The starting design was a 93-residue minibinder, modelled with helices 1 and 4 lying against a largely helical surface of a histidine kinase from Phyllobacterium.

Target sequence, possibly one domain of the protein: MSNQSAKLLDAGNMLREVTHLVEVLSMATSDIDNERQQNALQSICNIVDDRIVSINALLDAARNAPAG

Starting binder sequence: SNKERLALALAIILLIAAAIALDAIEAGNPPSEDDIEKAINKLKDLAKSDANDDEKRKSLKEIFDILGAPEDEELINHAIEAVKYVKEQLKKL

Here is the predicted structure of the unmutated complex.
């Protein structure tokens, strides 16, 4: 299942890219004048961060499977 | 600048798509690359449209279906406001 190992690595790389996107957007939200829109974007950033933490834990478990 | 506004608009669209796709992954329904591209295109179309909040909500629910994510009213409400901000940025081009 080398294809599965490649997909796990790709997923991890994609999540790292999303993490960087969240970091940039979180910094940019301070420039948003509309408080409702600013809060909505920050809330989406927080949701994404929480999901990334959960999924990275699953990916780490898959990469470090007990067979090793 | 117009380049910065486009980058910001695209980044927000990608953020919304990522949030929904991550929900789908956690639910055991990882979306295909084609589904993700379709969702991003629909989000871009929604942000350019004159859709009202009810129409935005309906379109977002369709995007959740495309990505295989369970509907999340809190995320949908945030996405509606984010799409409005994207539209405001696109108008300034």
């Amino acid at each position: 299942m080398s294809n599965q190992s490649a997909k796990l690595l790709d997923a991890g790389n994609m999540l790292r890219e999303v993490t960087h996107l969240v970091e940039v957007l979180s910094m940019a939200t301070s420039d948003i004048d509309n408080e409702r829109q600013q809060n909505a974007l920050q809330s989406i950033c927080n949701i994404v961060d929480d999901r990334i933490v959960s999924i990275n834990a699953l990916l780490d478990a898959a990469r470090n499977a007990p067979a090793g | 600048s117009n380049k910065e506004r486009l980058a910001l608009a695209l980044a927000i669209i990608l953020l919304i798509a990522a949030a929904i796709a991550l929900d789908a992954i956690e639910a055991g329904n990882p979306p295909s690359e084609d589904d993700i591209e379709k969702a991003i295109n629909k989000l871009k179309d929604l942000a350019k449209s004159d859709a009202n909040d009810d129409e935005k909500r309906k379109s977002l629910k369709e995007i959740f279906d495309i990505l295989g994510a369970p509907e999340d009213e809190e995320l949908i409400n945030h996405a509606i406001e984010a799409v409005k901000y994207v539209k405001e940025q696109l108008k300034k081009l």

All structures and binding outcomes described here were computed, and no experimental measurement supports them.

On binder helix 1, A11, I12, L15, A18, L22 and I25 covered a hydrophobic strip formed by target V18, L25, L41, I44, V48 and I55, while binder D23 and E26 made salt bridges with target R51. On helix 4, binder L75, H78, E81, A82 and Y85 lay along the target from I32 to I44, and binder E88 hydrogen-bonded to target Q37. Each step edited the binder and was compared with the parent sequence, meaning the best design up to that point.

Step 1 made A19->F + Y85->M, and predicted binding moved downward. Binder A19 had only grazed target I44 and V48, whereas Y85 had rested against target I32, Q37 and L41. The variant could not be placed reliably on the target. Phenylalanine may have crowded the interface, or methionine may have replaced the aromatic ring poorly, but the effects could not be separated.

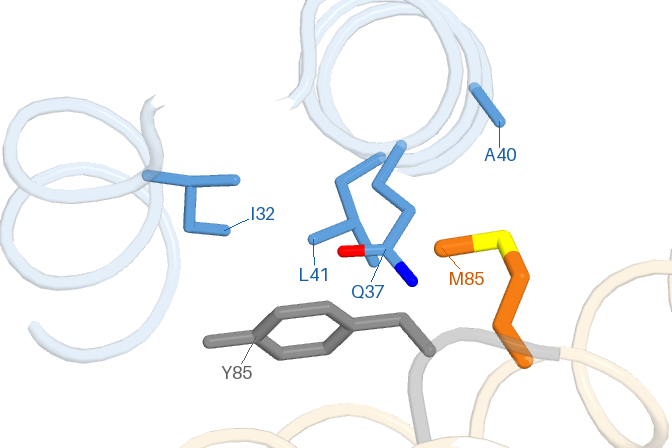
Y85->M near target I32, Q37, A40 and L41, with the old side chain in gray, the new one in orange and target residues in blue. In every panel, a dashed line is a polar contact in that particular model; only those that persist from model to model count as bonds in the text.

With E81->K in step 2, recognition of the target was predicted to deteriorate. The glutamate had lain against target R36 and A40, and no dependable arrangement emerged for the lysine variant. Repulsion between the new positive charge and the target arginine was a plausible cause.

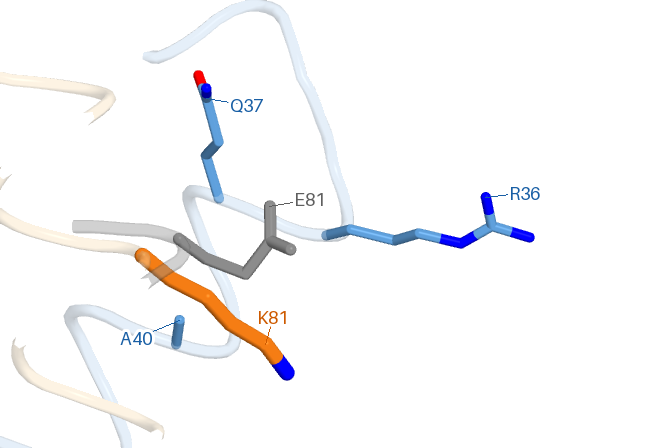
E81->K beside target R36, Q37 and A40.

In step 3, L15->S seemed to diminish modelled affinity. The leucine had sat in the middle of the hydrophobic strip, touching target L25, I44 and V48. The position of the variant was uncertain, but a small polar serine would probably leave this nonpolar surface poorly covered.

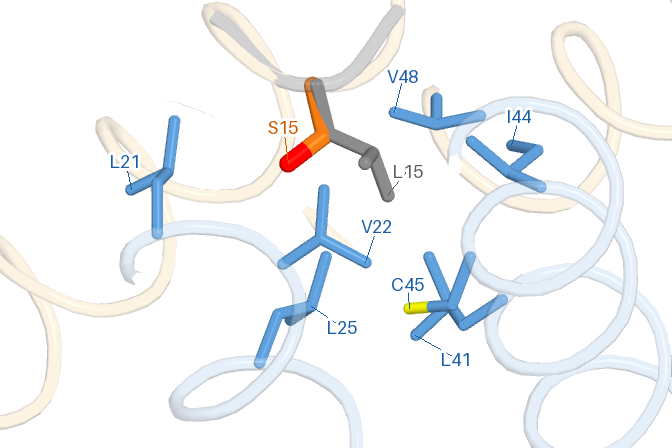
L15->S among target residues including L25, I44, C45 and V48.

Given H78->V in step 4, the model expected diminished binding. The histidine had reached from helix 4 to target A40, S43 and I44, and the contacts of the valine could not be established. A short, beta-branched side chain may have failed to span that patch, and valine is also a relatively poor helix former.

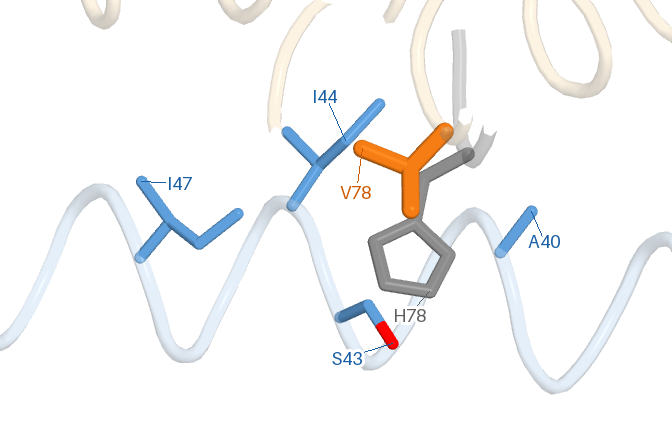
H78->V facing target A40, S43, I44 and I47.

Step 5 made D23->H, and predicted binding showed no clear movement. The salt bridge to target R51 became a hydrogen bond to the same residue, suggesting that a polar partner could serve here without a negative charge. The starting design remained the parent sequence.

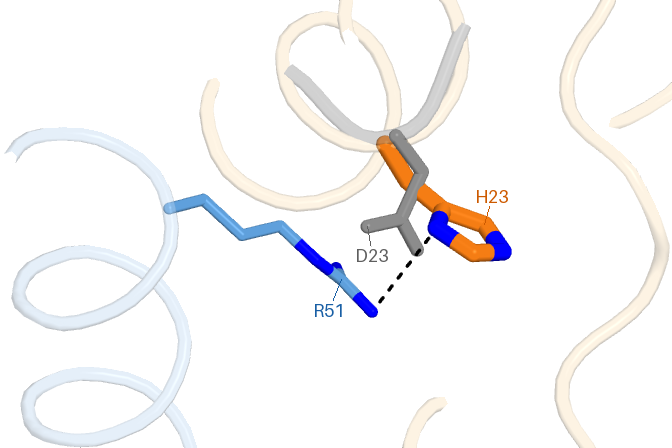
D23->H next to target R51.

With E26->Y in step 6, recognition was expected to continue essentially unaltered. The binder gave up a salt bridge with target R51, and the tyrosine settled against target S54 and L58 instead. The new packing may have offset the lost charge pair. The edit was not kept.

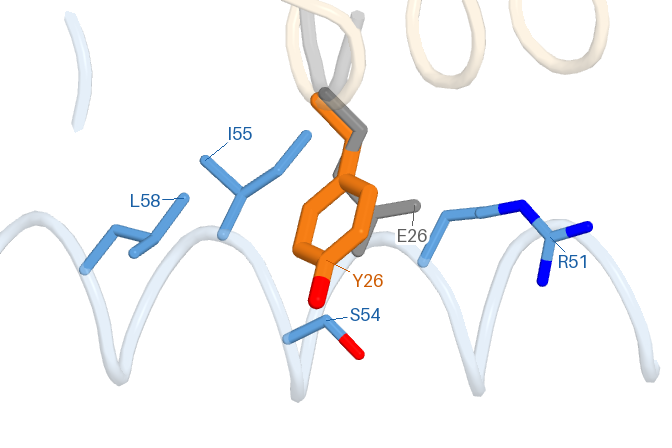
E26->Y with target R51, S54, I55 and L58.

In step 7, L10->Q + D23->T appeared to enhance computed affinity. Binder position 10 had no persistent target contact as either residue. At position 23, threonine replaced the salt bridge to target R51 with a hydrogen bond, and on helix 4, binder L75 gained contact with target I47. The contacts pointed toward position 23, although this step alone could not assign the credit. Both edits entered the parent sequence.

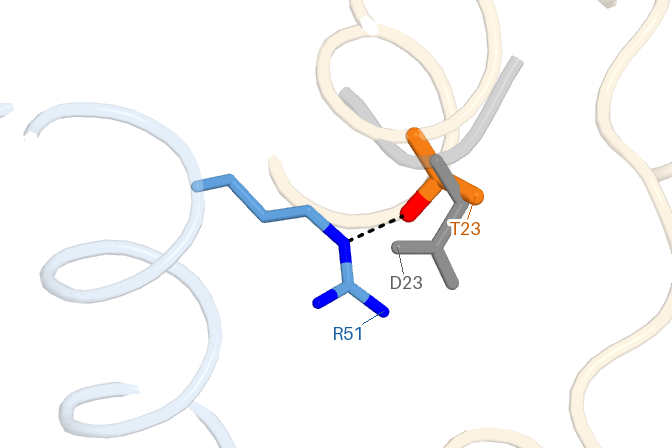
D23->T beside target R51.

Given the reversal T23->D in step 8, the model expected weaker binding. Aspartate lay against target R51 and restored its salt bridge, but the bridge that binder loop residue D72 made to R51 in the parent sequence disappeared, as did the contact of binder L75 with target I47. Because binder Q10 was unchanged, this comparison isolated a benefit of threonine, which was retained. Its small, neutral side chain may have left the arginine better placed to pair with D72.

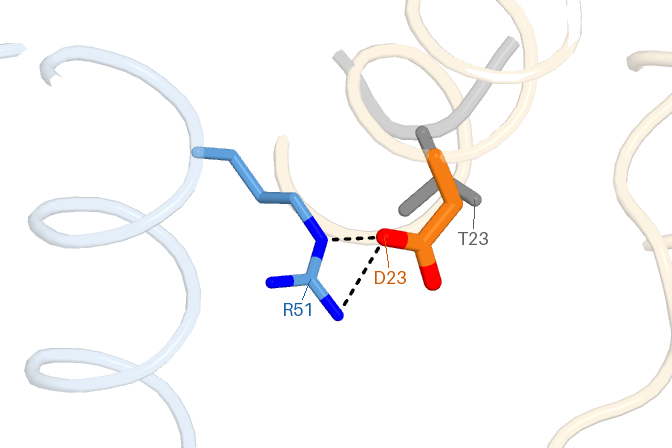
T23->D beside target R51.

Step 9 made A11->G, and predicted binding moved upward. Alanine had rested on target L25, whereas glycine only brushed target L21 and L25, and binder A18 lost its contact with target V18. These changes did not explain the gain, particularly as glycine usually destabilizes a helix. The edit was carried forward.

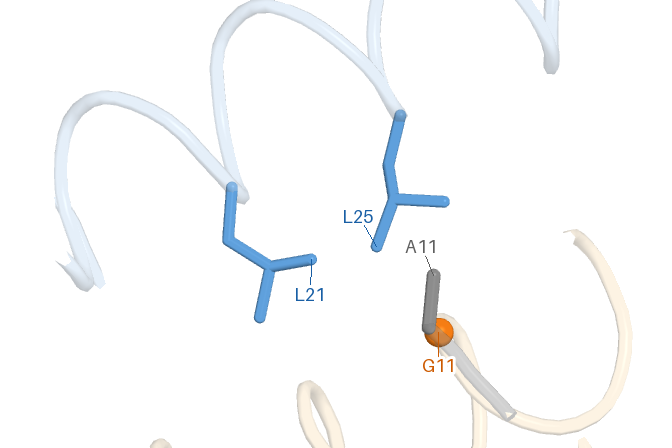
A11->G opposite target L21 and L25.

With L15->V + L75->S in step 10, recognition was predicted to deteriorate sharply. In the parent sequence, binder L15 contacted target L25, I44 and C45, and binder L75 contacted target I44 and I47. The variant had no well-defined placement. Shortening both leucines probably stripped hydrophobic cover from around target I44, though the share of each edit was unknown.

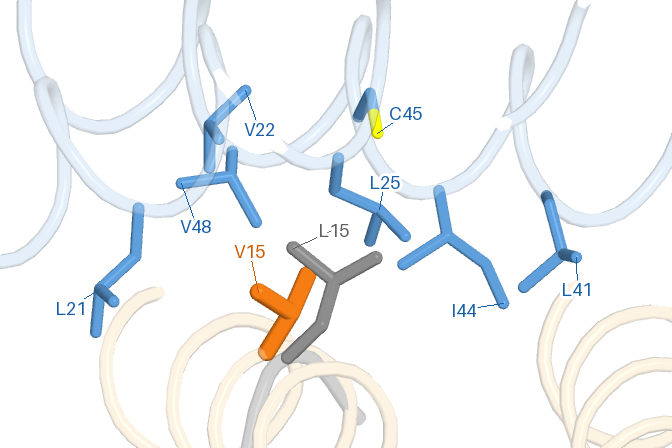
L15->V among target residues including L25, I44, C45 and V48.

In step 11, Y85->F seemed to leave modelled affinity intact. Phenylalanine met the same target residues as tyrosine, namely I32, Q37 and L41, which implied that the ring did the packing and the hydroxyl added little. The parent sequence kept tyrosine.

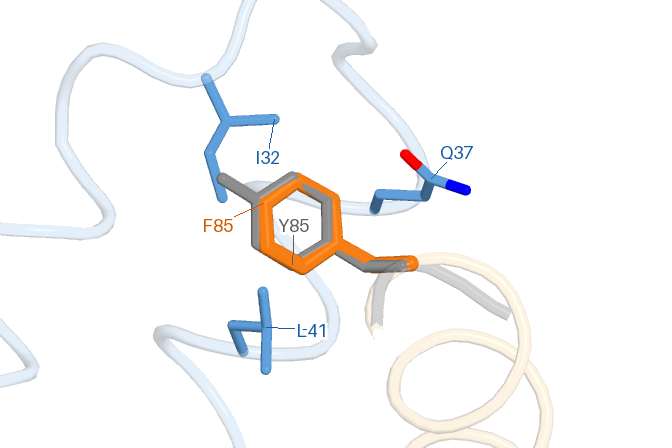
Y85->F against target I32, Q37 and L41.

Given E81->N in step 12, the model expected reduced binding. Glutamate had touched both target R36 and A40, while asparagine kept only R36. The shorter polar side chain apparently offered too little surface to cover the target alanine, and the edit was dropped.

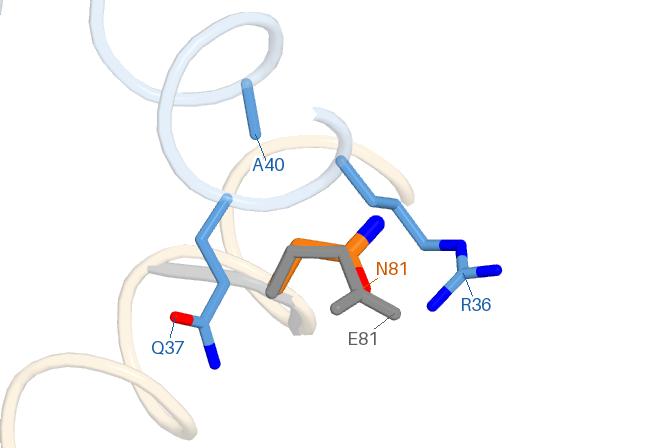
E81->N near target R36, Q37 and A40.

Step 13 made L8->A, and predicted binding moved downward. The leucine had made only glancing contact with target L25 and A28, and alanine held no lasting contact at all. That peripheral cover may have mattered more than its extent suggested, or leucine may have supported the binder's own fold.

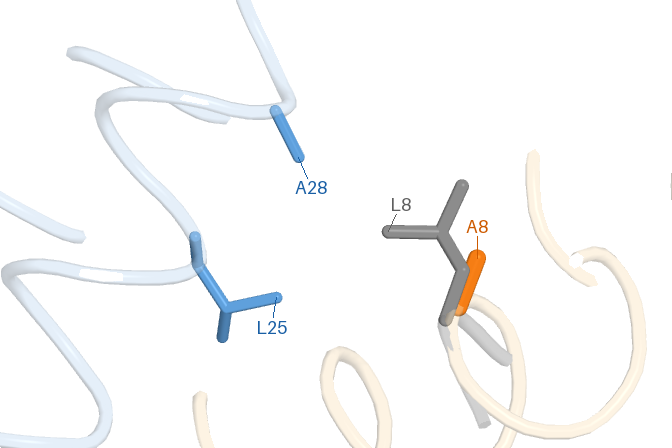
L8->A near target L25 and A28.

With A79->E in step 14, recognition was predicted to improve. Both residues merely skimmed target I44, and binder L75 lost its contact with that isoleucine. No new salt bridge or hydrogen bond was seen for the glutamate, so the contacts left the improvement unexplained. The edit joined the parent sequence.

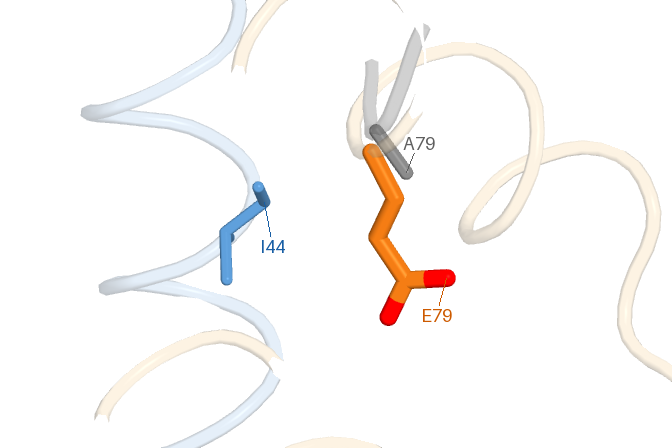
A79->E beside target I44.

In step 15, I25->V + Y85->N appeared to diminish computed affinity greatly. Binder I25 had contacted target I55 at one end of the interface, and Y85 had covered target I32, Q37 and L41 at the other. No trustworthy complex was obtained. Loss of the ring was a reasonable suspect, given the tolerance of phenylalanine and the decline in the variant containing methionine, but the shorter valine could also have contributed.

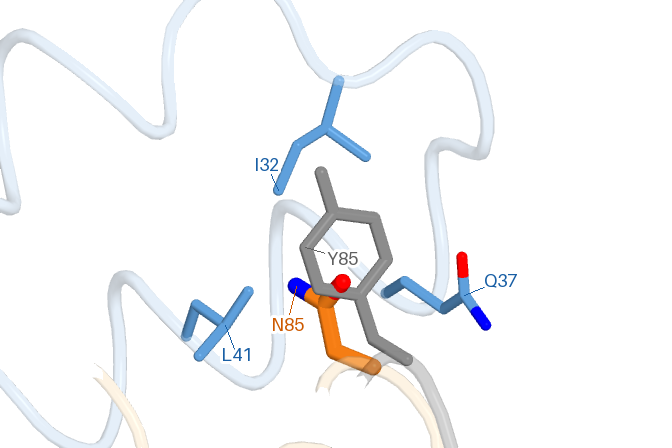
Y85->N, with the variant laid onto the pose of the parent sequence, near target I32, Q37 and L41.

Given T23->M + E26->D in step 16, the model expected poorer binding. Methionine lost the hydrogen bond to target R51 and found no stable replacement. Aspartate kept a salt bridge to R51 but lacked the glutamate's packing against target R51, S54 and I55 and its hydrogen bond to S54. The bridge from binder D72 to R51 also vanished. The network around the arginine thus thinned, and either edit could have caused the decline.

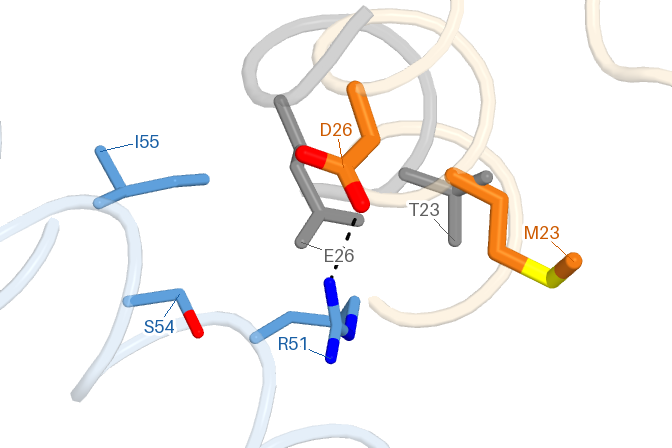
T23->M + E26->D with target R51, S54 and I55.

Step 17 made E81->I, and predicted binding moved upward. In the parent sequence, the glutamate touched target R36 and A40 and also formed a salt bridge with R36. Isoleucine gave up that bridge, kept the packing and extended it to target Q37. Together with the lysine and asparagine results, this suggested that nonpolar bulk suited the site better than charge pairing, since arginine and glutamine both offer aliphatic stems to lean on. The edit was carried forward.

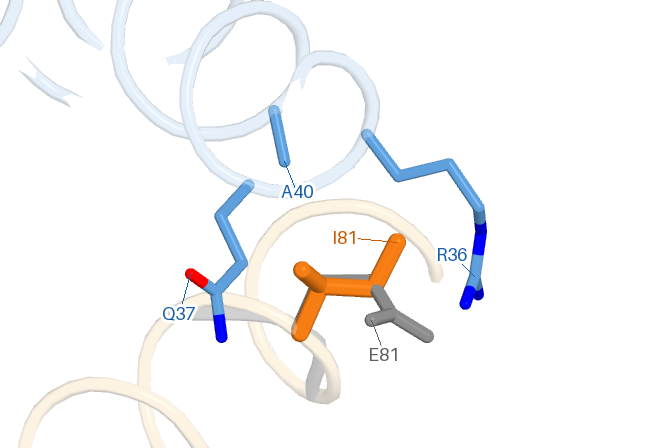
E81->I against target R36, Q37 and A40.

With E26->M in step 18, recognition was expected to continue much as before. Methionine lost the salt bridge to target R51 and the hydrogen bond to target S54, but lay against both residues and target I55, while binder L15 gained contact with target V48. As with tyrosine, added packing seemed to compensate for lost polar interactions. Glutamate was retained.

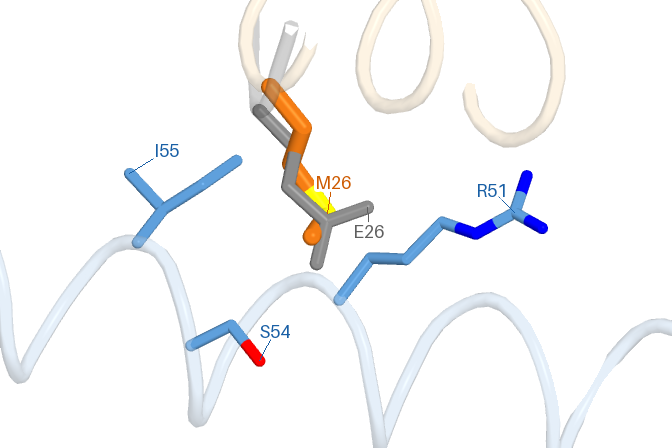
E26->M alongside target R51, S54 and I55.

The best design overall was the variant from step 17, which carried L10->Q + A11->G + D23->T + A79->E + E81->I. Its predicted binding ranked far above that of the starting design, and its interface was modelled with confidence.

Final binder sequence: SNKERLALAQGIILLIAAAIALTAIEAGNPPSEDDIEKAINKLKDLAKSDANDDEKRKSLKEIFDILGAPEDEELINHEIIAVKYVKEQLKKL

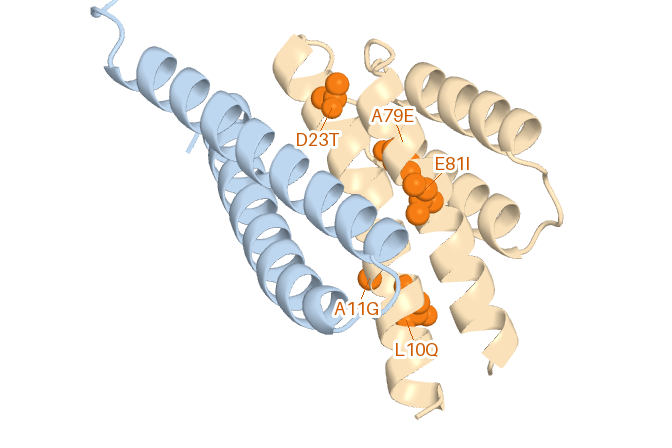
The final complex, with the target in pale blue, the binder in pale orange and side chains that differ from the start as orange spheres.

Overall, the predictions favored a binder that covered the target's hydrophobic strip with substantial side chains. Binder L15 on target L25, I44 and C45, and binder H78 on target A40, S43 and I44, each fared worse when replaced alone by a smaller residue, as did the peripheral L8. Binder I12 and A82 covered target L41, binder L22 and I25 met target I55, binder L75 met target I47, and binder E88 hydrogen-bonded to target Q37, although none was tested alone. Near target R36 and Q37, the predictions favored isoleucine at binder position 81 and accepted either tyrosine or phenylalanine at 85.

Around target R51, the favored arrangement was a small, neutral hydrogen-bonding threonine at binder position 23, a salt bridge from binder D72, and a long side chain at 26, where glutamate, tyrosine and methionine performed similarly. Glycine at 11 and glutamate at 79 were preferred for reasons the contacts did not reveal. The predictions argued against lysine or asparagine at 81 and aspartate at 23. Less certainly, because these edits came in pairs, they also disfavored losing the ring at 85, adding bulk at 19, placing methionine at 23, or shortening the side chains at 25, 26 and 75.